The binder covered a patch of the DUF304 domain-containing protein made mostly of loops and flanked by strands, where hydrophobic side chains lay among several arginines. All structures and binding outcomes described here were predicted by computation, and none came from an experiment.

Target sequence: MTLQEKAQSRLADDLVPGERVRYALIAFRPGGVRNTMIAGAAGIAGVAGAAGMALAARRGKAEAPEAPIAIPGRIILTLTTHRLATFTVGGIIRAAPGKLLHSWTLDQLAWVADPVLVPGVAQALRCSIGVTGTGVLGFEFPRLQVQEGRTMIARLARELRELGEDPAS

Starting minibinder, 63 residues: DILRELERTLANPNLSNDEIYDAFKDAFRRAVRNGESLIPHFELAIPIFGEIDDDFLDFMRRQ

Modelled complex:
């Protein structure tokens, strides 16, 4: 069973009709990847800096707060047709979604920053997402998930732009 | 040392995912042949893979 299928099943009671999980990926707290600990100061600045500099289409919301949203060292980050959700990670081998930590509909997301590849052996993909009225979700995709992580973030960025631009067409 | 060689290989940013998997499999195979602890290999793999999937688990069990 794929992580995406496990997330679909885990969210079954929360999903609206027609809602589908598009992506479910392991992600780490910034500086949680072992080989990025040396660059930890740059990681903190990178998350906060990327949040401040990055742009995504959004409704004219008040300035997003800069406070980091707390996550454990590892999460399962899930994007559906309707929401972004995070889970604790059950197990190191054959990981599965544990406790649901966050669930935000796409209209609650203010922006998504352009991802930044962190140098070093780990070469994690550093990302951040602004959540209206809540703060900044910062995380890193592990090296083997970088390409799918880029695809997930690009999909999210596109959907946020479309939410901001879609009058009647 | 096997782990140090693996880290040197992984420093190349241009490795494909398949090449990364193959590098870990080769290091794991060599460590098993030498009777060395596999714990440091797991510790390096987790932040790079995110999780140990069924294919890599099956590979490990065959060693």
């Amino acid at each position: 069973m794929t992580l995406q299928e496990k997330a679909q099943s885990r969210l079954a009671d929360d999903l609206v009709p027609g809602e589908r999980v598009r992506y479910a990926l392991i992600a780490f707290r910034p500086g949680g990847v072992r080989n990025t600990m040396i660059a930890g100061a740059a990681g903190i600045a990178g998350v906060a800096g990327a949040a401040g500099m990055a742009l995504a289409a959004r409704r004219g919301k008040a300035e997003a707060p800069e406070a980091p949203i707390a996550i454990p060292g590892r999460i399962i980050l899930t994007l559906t047709t309707h929401r972004l959700a995070t889970f604790t990670v059950g197990g190191i081998i054959r990981a599965a979604p544990g406790k649901l930590l966050h669930s935000w509909t796409l209209d609650q997301l203010a922006w998504v920053a352009d991802p930044v590849l962190v140098p070093g052996v780990a070469q994690a993909l550093r990302c951040s997402i602004g959540v209206t009225g809540t703060g900044v979700l910062g995380f890193e995709f592990p090296r083997l998930q970088v390409q799918e992580g880029r695809t997930m973030i690009a999909r999210l960025a596109r959907e946020l732009r479309e939410l901001g631009e879609d009058p009647a067409s | 040392d096997i782990l140090r060689e693996l880290e040197r290989t992984l420093a190349n940013p241009n490795l494909s995912n398949d090449e990364i998997y193959d590098a870990f499999k080769d290091a794991f195979r060599r460590a098993v042949r030498n009777g060395e602890s596999l714990i440091p290999h797991f510790e390096l793999a987790i932040p790079i893979f995110g999780e140990i999937d069924d294919d890599f688990l099956d590979f490990m069990r065959r060693q």

At the outset, the backbone of binder I48 hydrogen-bonded to target R143 and L144, and the binder's I20, Y21 and F49 gathered around that leucine. On one side, binder L10 rested on target V121. On the other, binder residues 51 to 57 met the target's I93–A95 loop.

The first mutant, I48V in helix 3, had weaker predicted binding than the start. Isoleucine had lain against target R143 and L144, whereas valine, a carbon shorter, lost that packing and kept backbone pairing only with L144. The longer side chain probably helped seat the backbone.

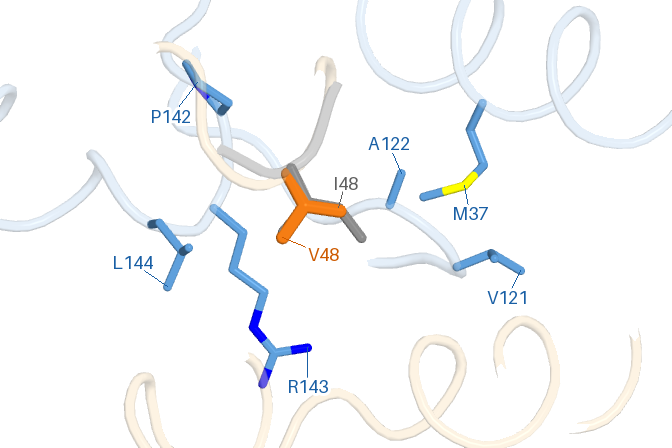
I48V near target V121, R143 and L144, with the old side chain in gray, the new one in orange and target residues in blue. In every panel, a dashed line is a polar contact in that particular model; only those that persist from model to model count as bonds in the text.

P47Y, one position earlier, strengthened predicted binding and became the working design. Proline had only grazed the target, but tyrosine reached its F28, V33, R34 and A122, while binder I48 gained contact with target V121. Covering this largely hydrophobic patch apparently outweighed losses elsewhere, including a backbone hydrogen bond to target R94.

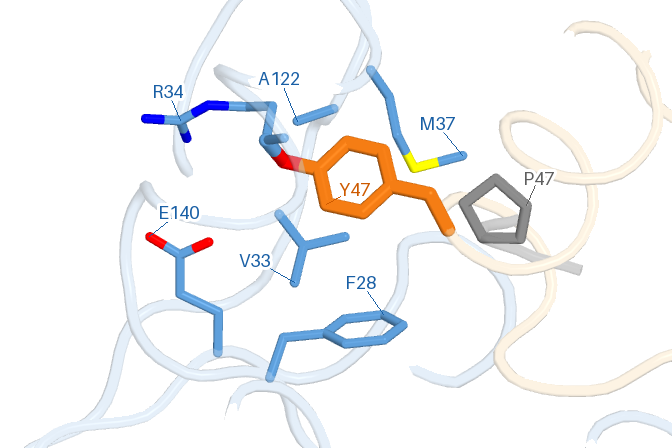
P47Y among target F28, V33, R34 and A122.

With I52H, in the loop after helix 3, predicted binding was far weaker. Isoleucine had leaned on target I93, and a more polar imidazole may suit that neighbor poorly. The mutant could not be placed reliably, so its contacts were unknown.

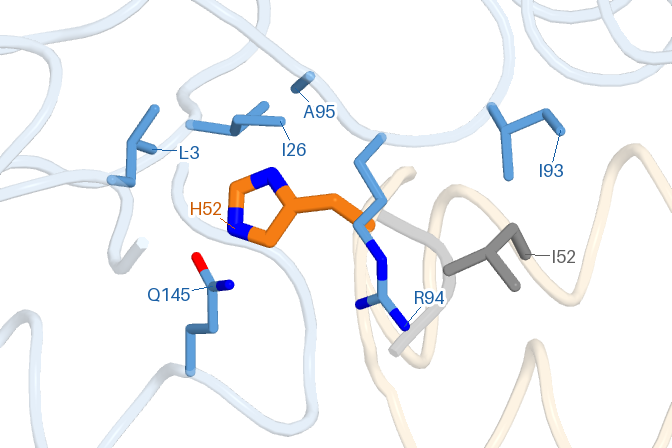
I52H beside target I93, R94 and A95.

L10Y in helix 1 also weakened predicted binding greatly. Leucine had touched target V121 while its backbone hydrogen-bonded to Q123 and R143. Tyrosine may have been too long or polar there, but no dependable model of the complex emerged to show it.

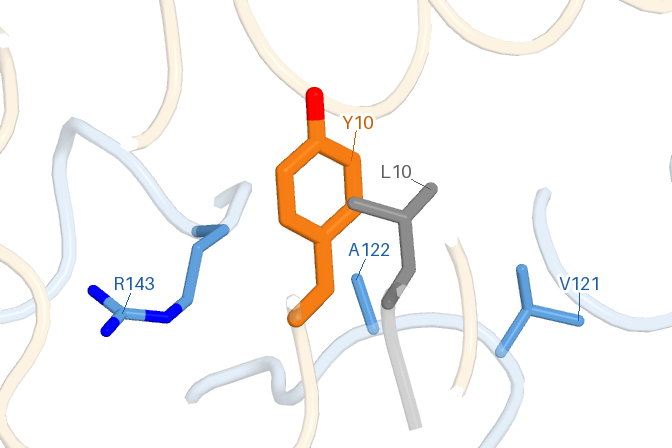
L10Y with target V121, A122 and R143.

The triple mutant P13L, I46F and Y47I was predicted to bind much more weakly than the working design. Binder L13 settled against target Q123, and F46 retained the contacts with target R74 and I92. Binder I47, however, left target F28 and A122 for T36 and M37, keeping V33. That shift was a plausible cause, although the mutations were not tested separately.

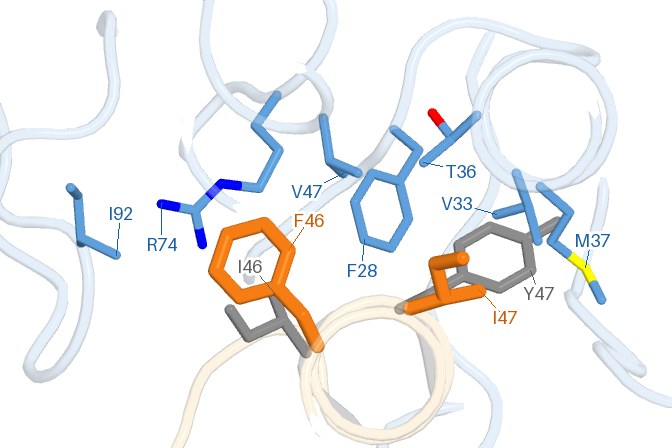
Y47I and I46F near target F28, V33, T36, M37, R74 and I92.

A11N in helix 1 left predicted binding about the same and was not kept. The backbone hydrogen bond to target Q123 persisted and asparagine added one to the backbone of V121, while binder Y47 lost touch with target R34. New hydrogen bonds often do little more than replace those made with water.

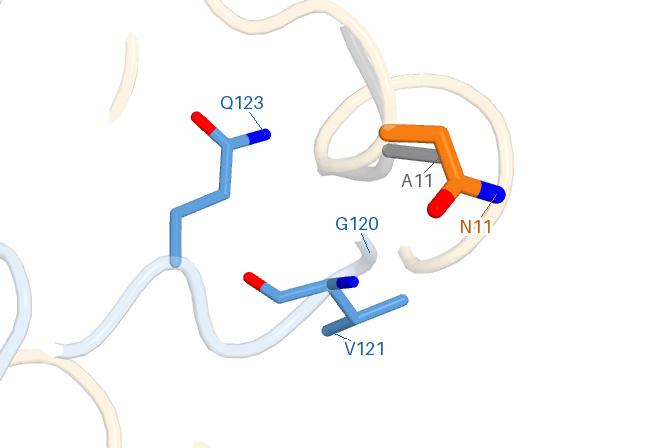
A11N next to target G120, V121 and Q123.

Together, the loop mutations E51D and I52W gave stronger predicted binding, and both entered the working design. The shorter aspartate kept the hydrogen bond to the backbone of target A95 and traded contact with I26 for R94, a suitable neighbor for an acid. Tryptophan merely brushed target I93 and R94 in this model, so its own contacts did not explain the gain.

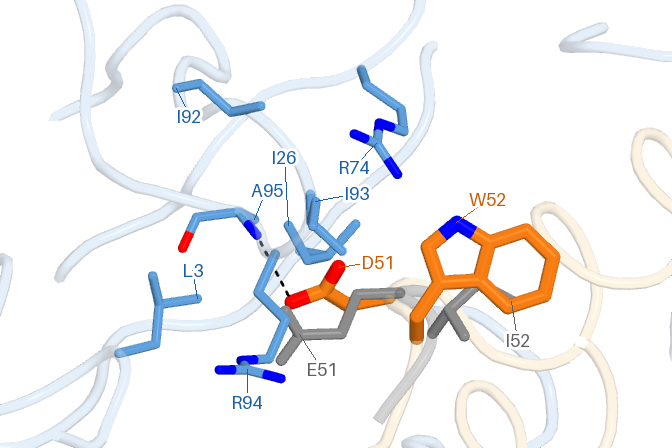
E51D and I52W by target I26, I93, R94 and A95.

Adding E7M, N17D and F42I made predicted binding stronger again, and all three were carried forward. In helix 1, methionine exchanged a salt bridge with target R34 for nonpolar contact with V121. Binder residue 17, in helix 2, stayed against target L144, and residue 42 had no persistent target contact before or after. Methionine made the most visible difference, but its contribution was not isolated.

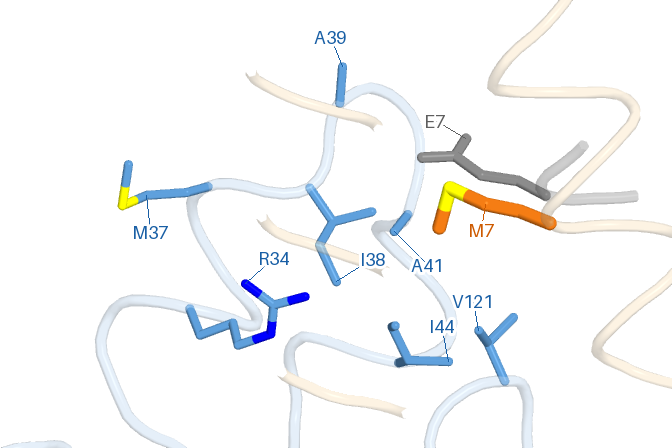
E7M with target R34, M37, I38 and V121.

Predicted binding became far weaker with N12Y and Y47A. Binder loop residue 12 kept its backbone hydrogen bond to target R143. In the working design, Y47 now lay against target F28 and A122 and hydrogen-bonded to E140. Alanine lost all of this and sat by target V33, T36 and M37, much as isoleucine had, again suggesting that leaving F28 was costly.

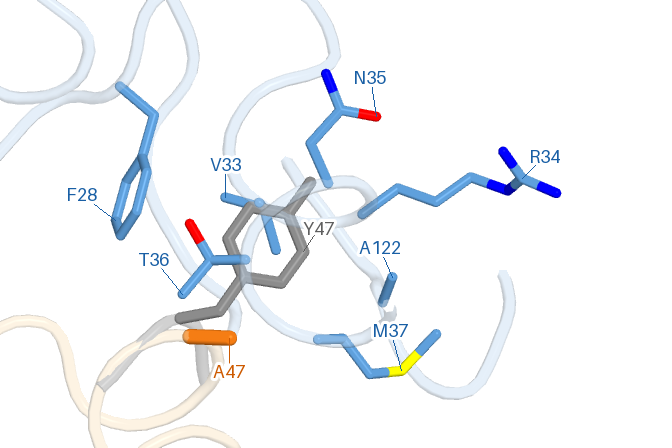
Y47A amid target F28, V33, T36, M37 and A122.

Combining L10F, Y47R and F49L likewise produced much weaker predicted binding. Binder F10 preserved the leucine's contacts, and R47 stayed on target F28 while forming a salt bridge with E140. Binder L49 still touched target L144 but lost the backbone hydrogen bond to Q145, and binder D51 no longer packed against target A95. Whichever mutation did the harm, the new charge pair did not compensate.

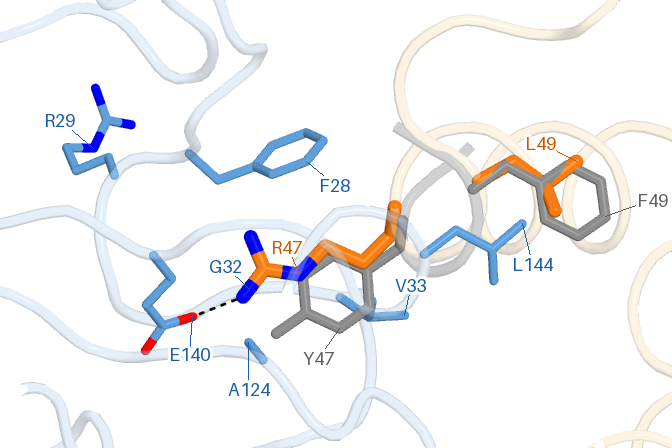
Y47R and F49L near target F28, V33, E140 and L144.

For L44I, Y47R and W52I, predicted binding was also far weaker. Binder residue 44, in helix 3, lost its hold on target I38, and arginine touched target F28 without engaging E140. Binder I52 remained on target I93 but lacked the backbone hydrogen bond to R94 that tryptophan made in the working design. Any of these losses could have contributed.

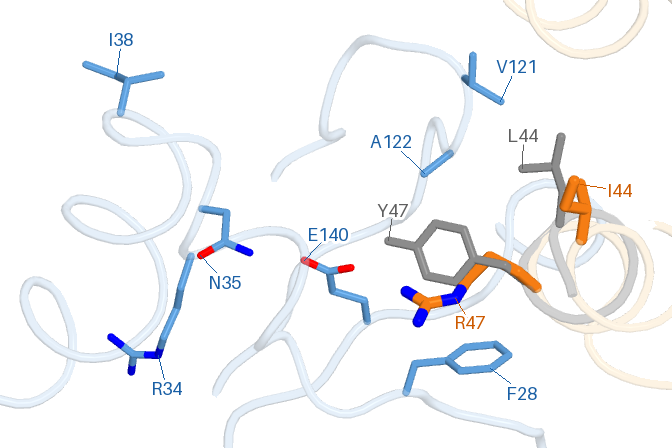
Y47R and L44I with target F28, I38, A122 and E140.

On its own, the reversion W52I weakened predicted binding, though less severely. Here isoleucine kept the backbone hydrogen bond to target R94 but lost the packing against I93 that tryptophan had by now acquired, and binder D17 parted from target L144. Tryptophan therefore mattered in this background, perhaps because its broad ring steadied the binder against the target loop.

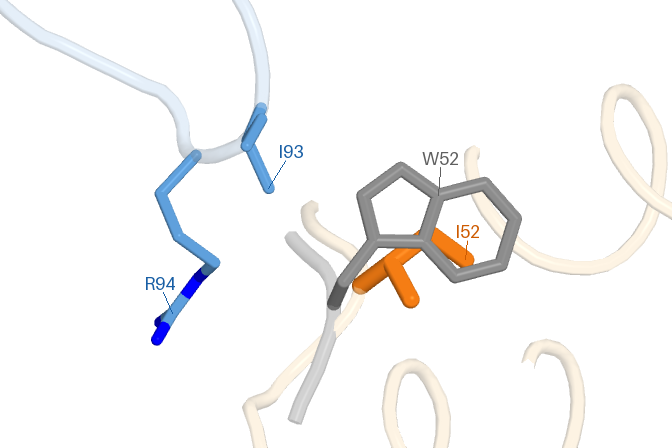
W52I beside target I93 and R94.

Y47L made no appreciable difference to predicted binding, so tyrosine stayed. Leucine lay against target F28 and V33 without any hydrogen bond to E140, which suggested that the hydroxyl was dispensable. A sizeable uncharged side chain reaching F28 best accounted for all the variants at this position.

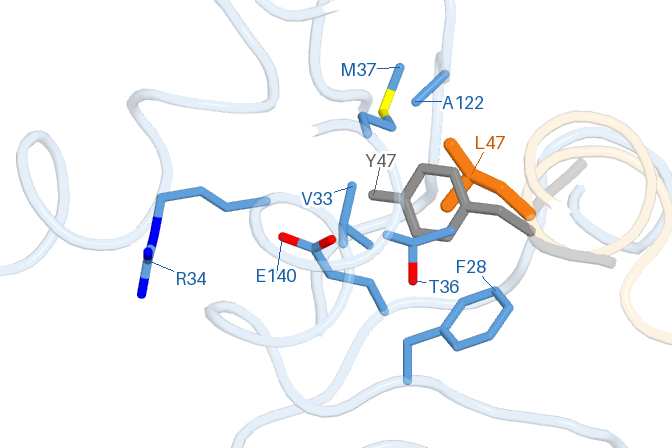
Y47L among target F28, V33, A122 and E140.

Predicted binding was also essentially unchanged by E43D in helix 3, which was not adopted. Glutamate had made no lasting target contact, and the aspartate's backbone hydrogen bond to target N35 brought no evident benefit.

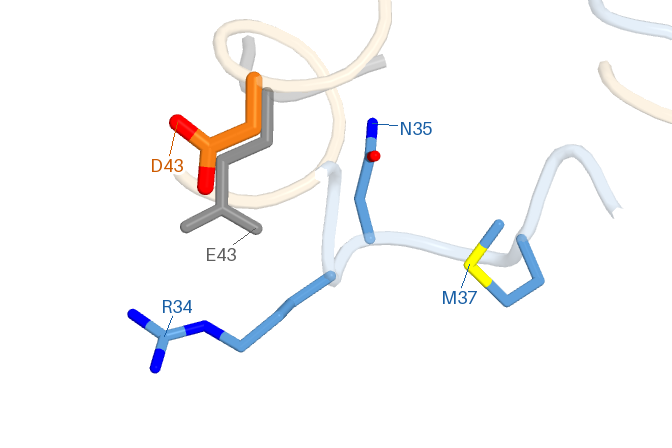
E43D near target R34, N35 and M37.

Pairing M7Q with F49H sharply weakened predicted binding. Methionine had covered target V121 and phenylalanine target L144, so both mutations put polar groups where hydrophobic contacts had been. That was a likely cause, but the mutant's placement was too uncertain to read, and neither mutation was tried alone.

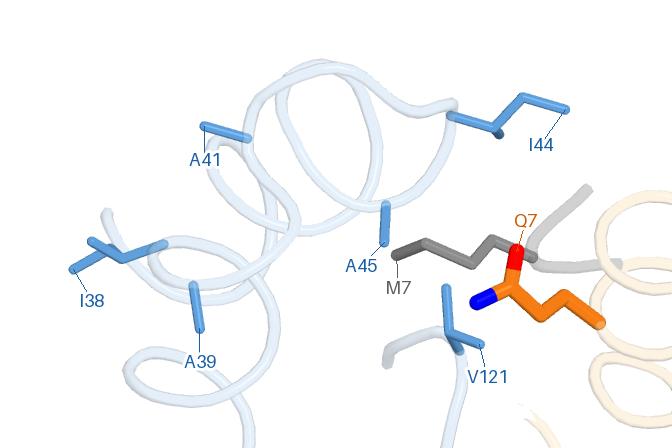
M7Q with target I38, A39 and V121.

The mutant carrying E43W, I46M and I48V had weaker predicted binding and was set aside. Binder W43 found no stable partner on the target, and M46 kept the contact with target R74. Binder V48 retained its backbone pairing and its packing against target R143 but lost V121 and A122, echoing the cost of I48V alone.

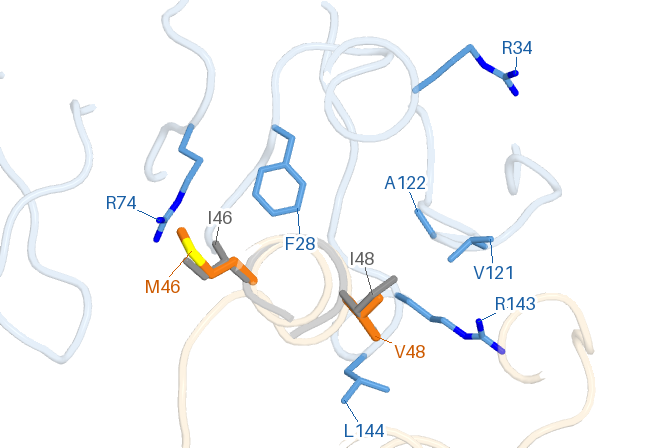
I48V and I46M by target R74, V121, A122, R143 and L144.

The best design thus carried E7M, N17D, F42I, P47Y, E51D and I52W. Its predicted binding was far stronger than that of the start, and its interface was modelled with confidence.

Final sequence: DILRELMRTLANPNLSDDEIYDAFKDAFRRAVRNGESLIPHIELAIYIFGDWDDDFLDFMRRQ

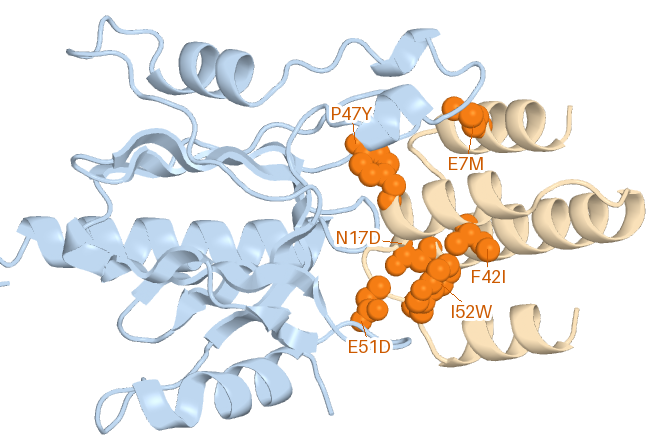
The whole final complex, with the target in pale blue, the binder in pale orange and side chains that differ from the start as orange spheres.

Overall, the predictions favored a binder anchored by backbone pairing between residue 48 and target R143 and L144, with isoleucine there rather than valine. Around that anchor they favored hydrophobic cover, with binder I20, Y21 and F49 on target L144, and binder M7 and L10 on target V121. Binder position 47 did best with tyrosine or leucine against target F28, and position 52 with tryptophan against target I93, while binder D51 and D54 formed salt bridges with target R94.

The predictions disfavored tyrosine at binder position 10 and histidine at 52. Less certainly, because they appeared only in combinations, they also disfavored alanine, isoleucine or arginine at 47 and the polar pair of Q7 and H49. Extra hydrogen bonds at the rim did little for predicted binding, which seemed to depend more on keeping the target's hydrophobic side chains covered.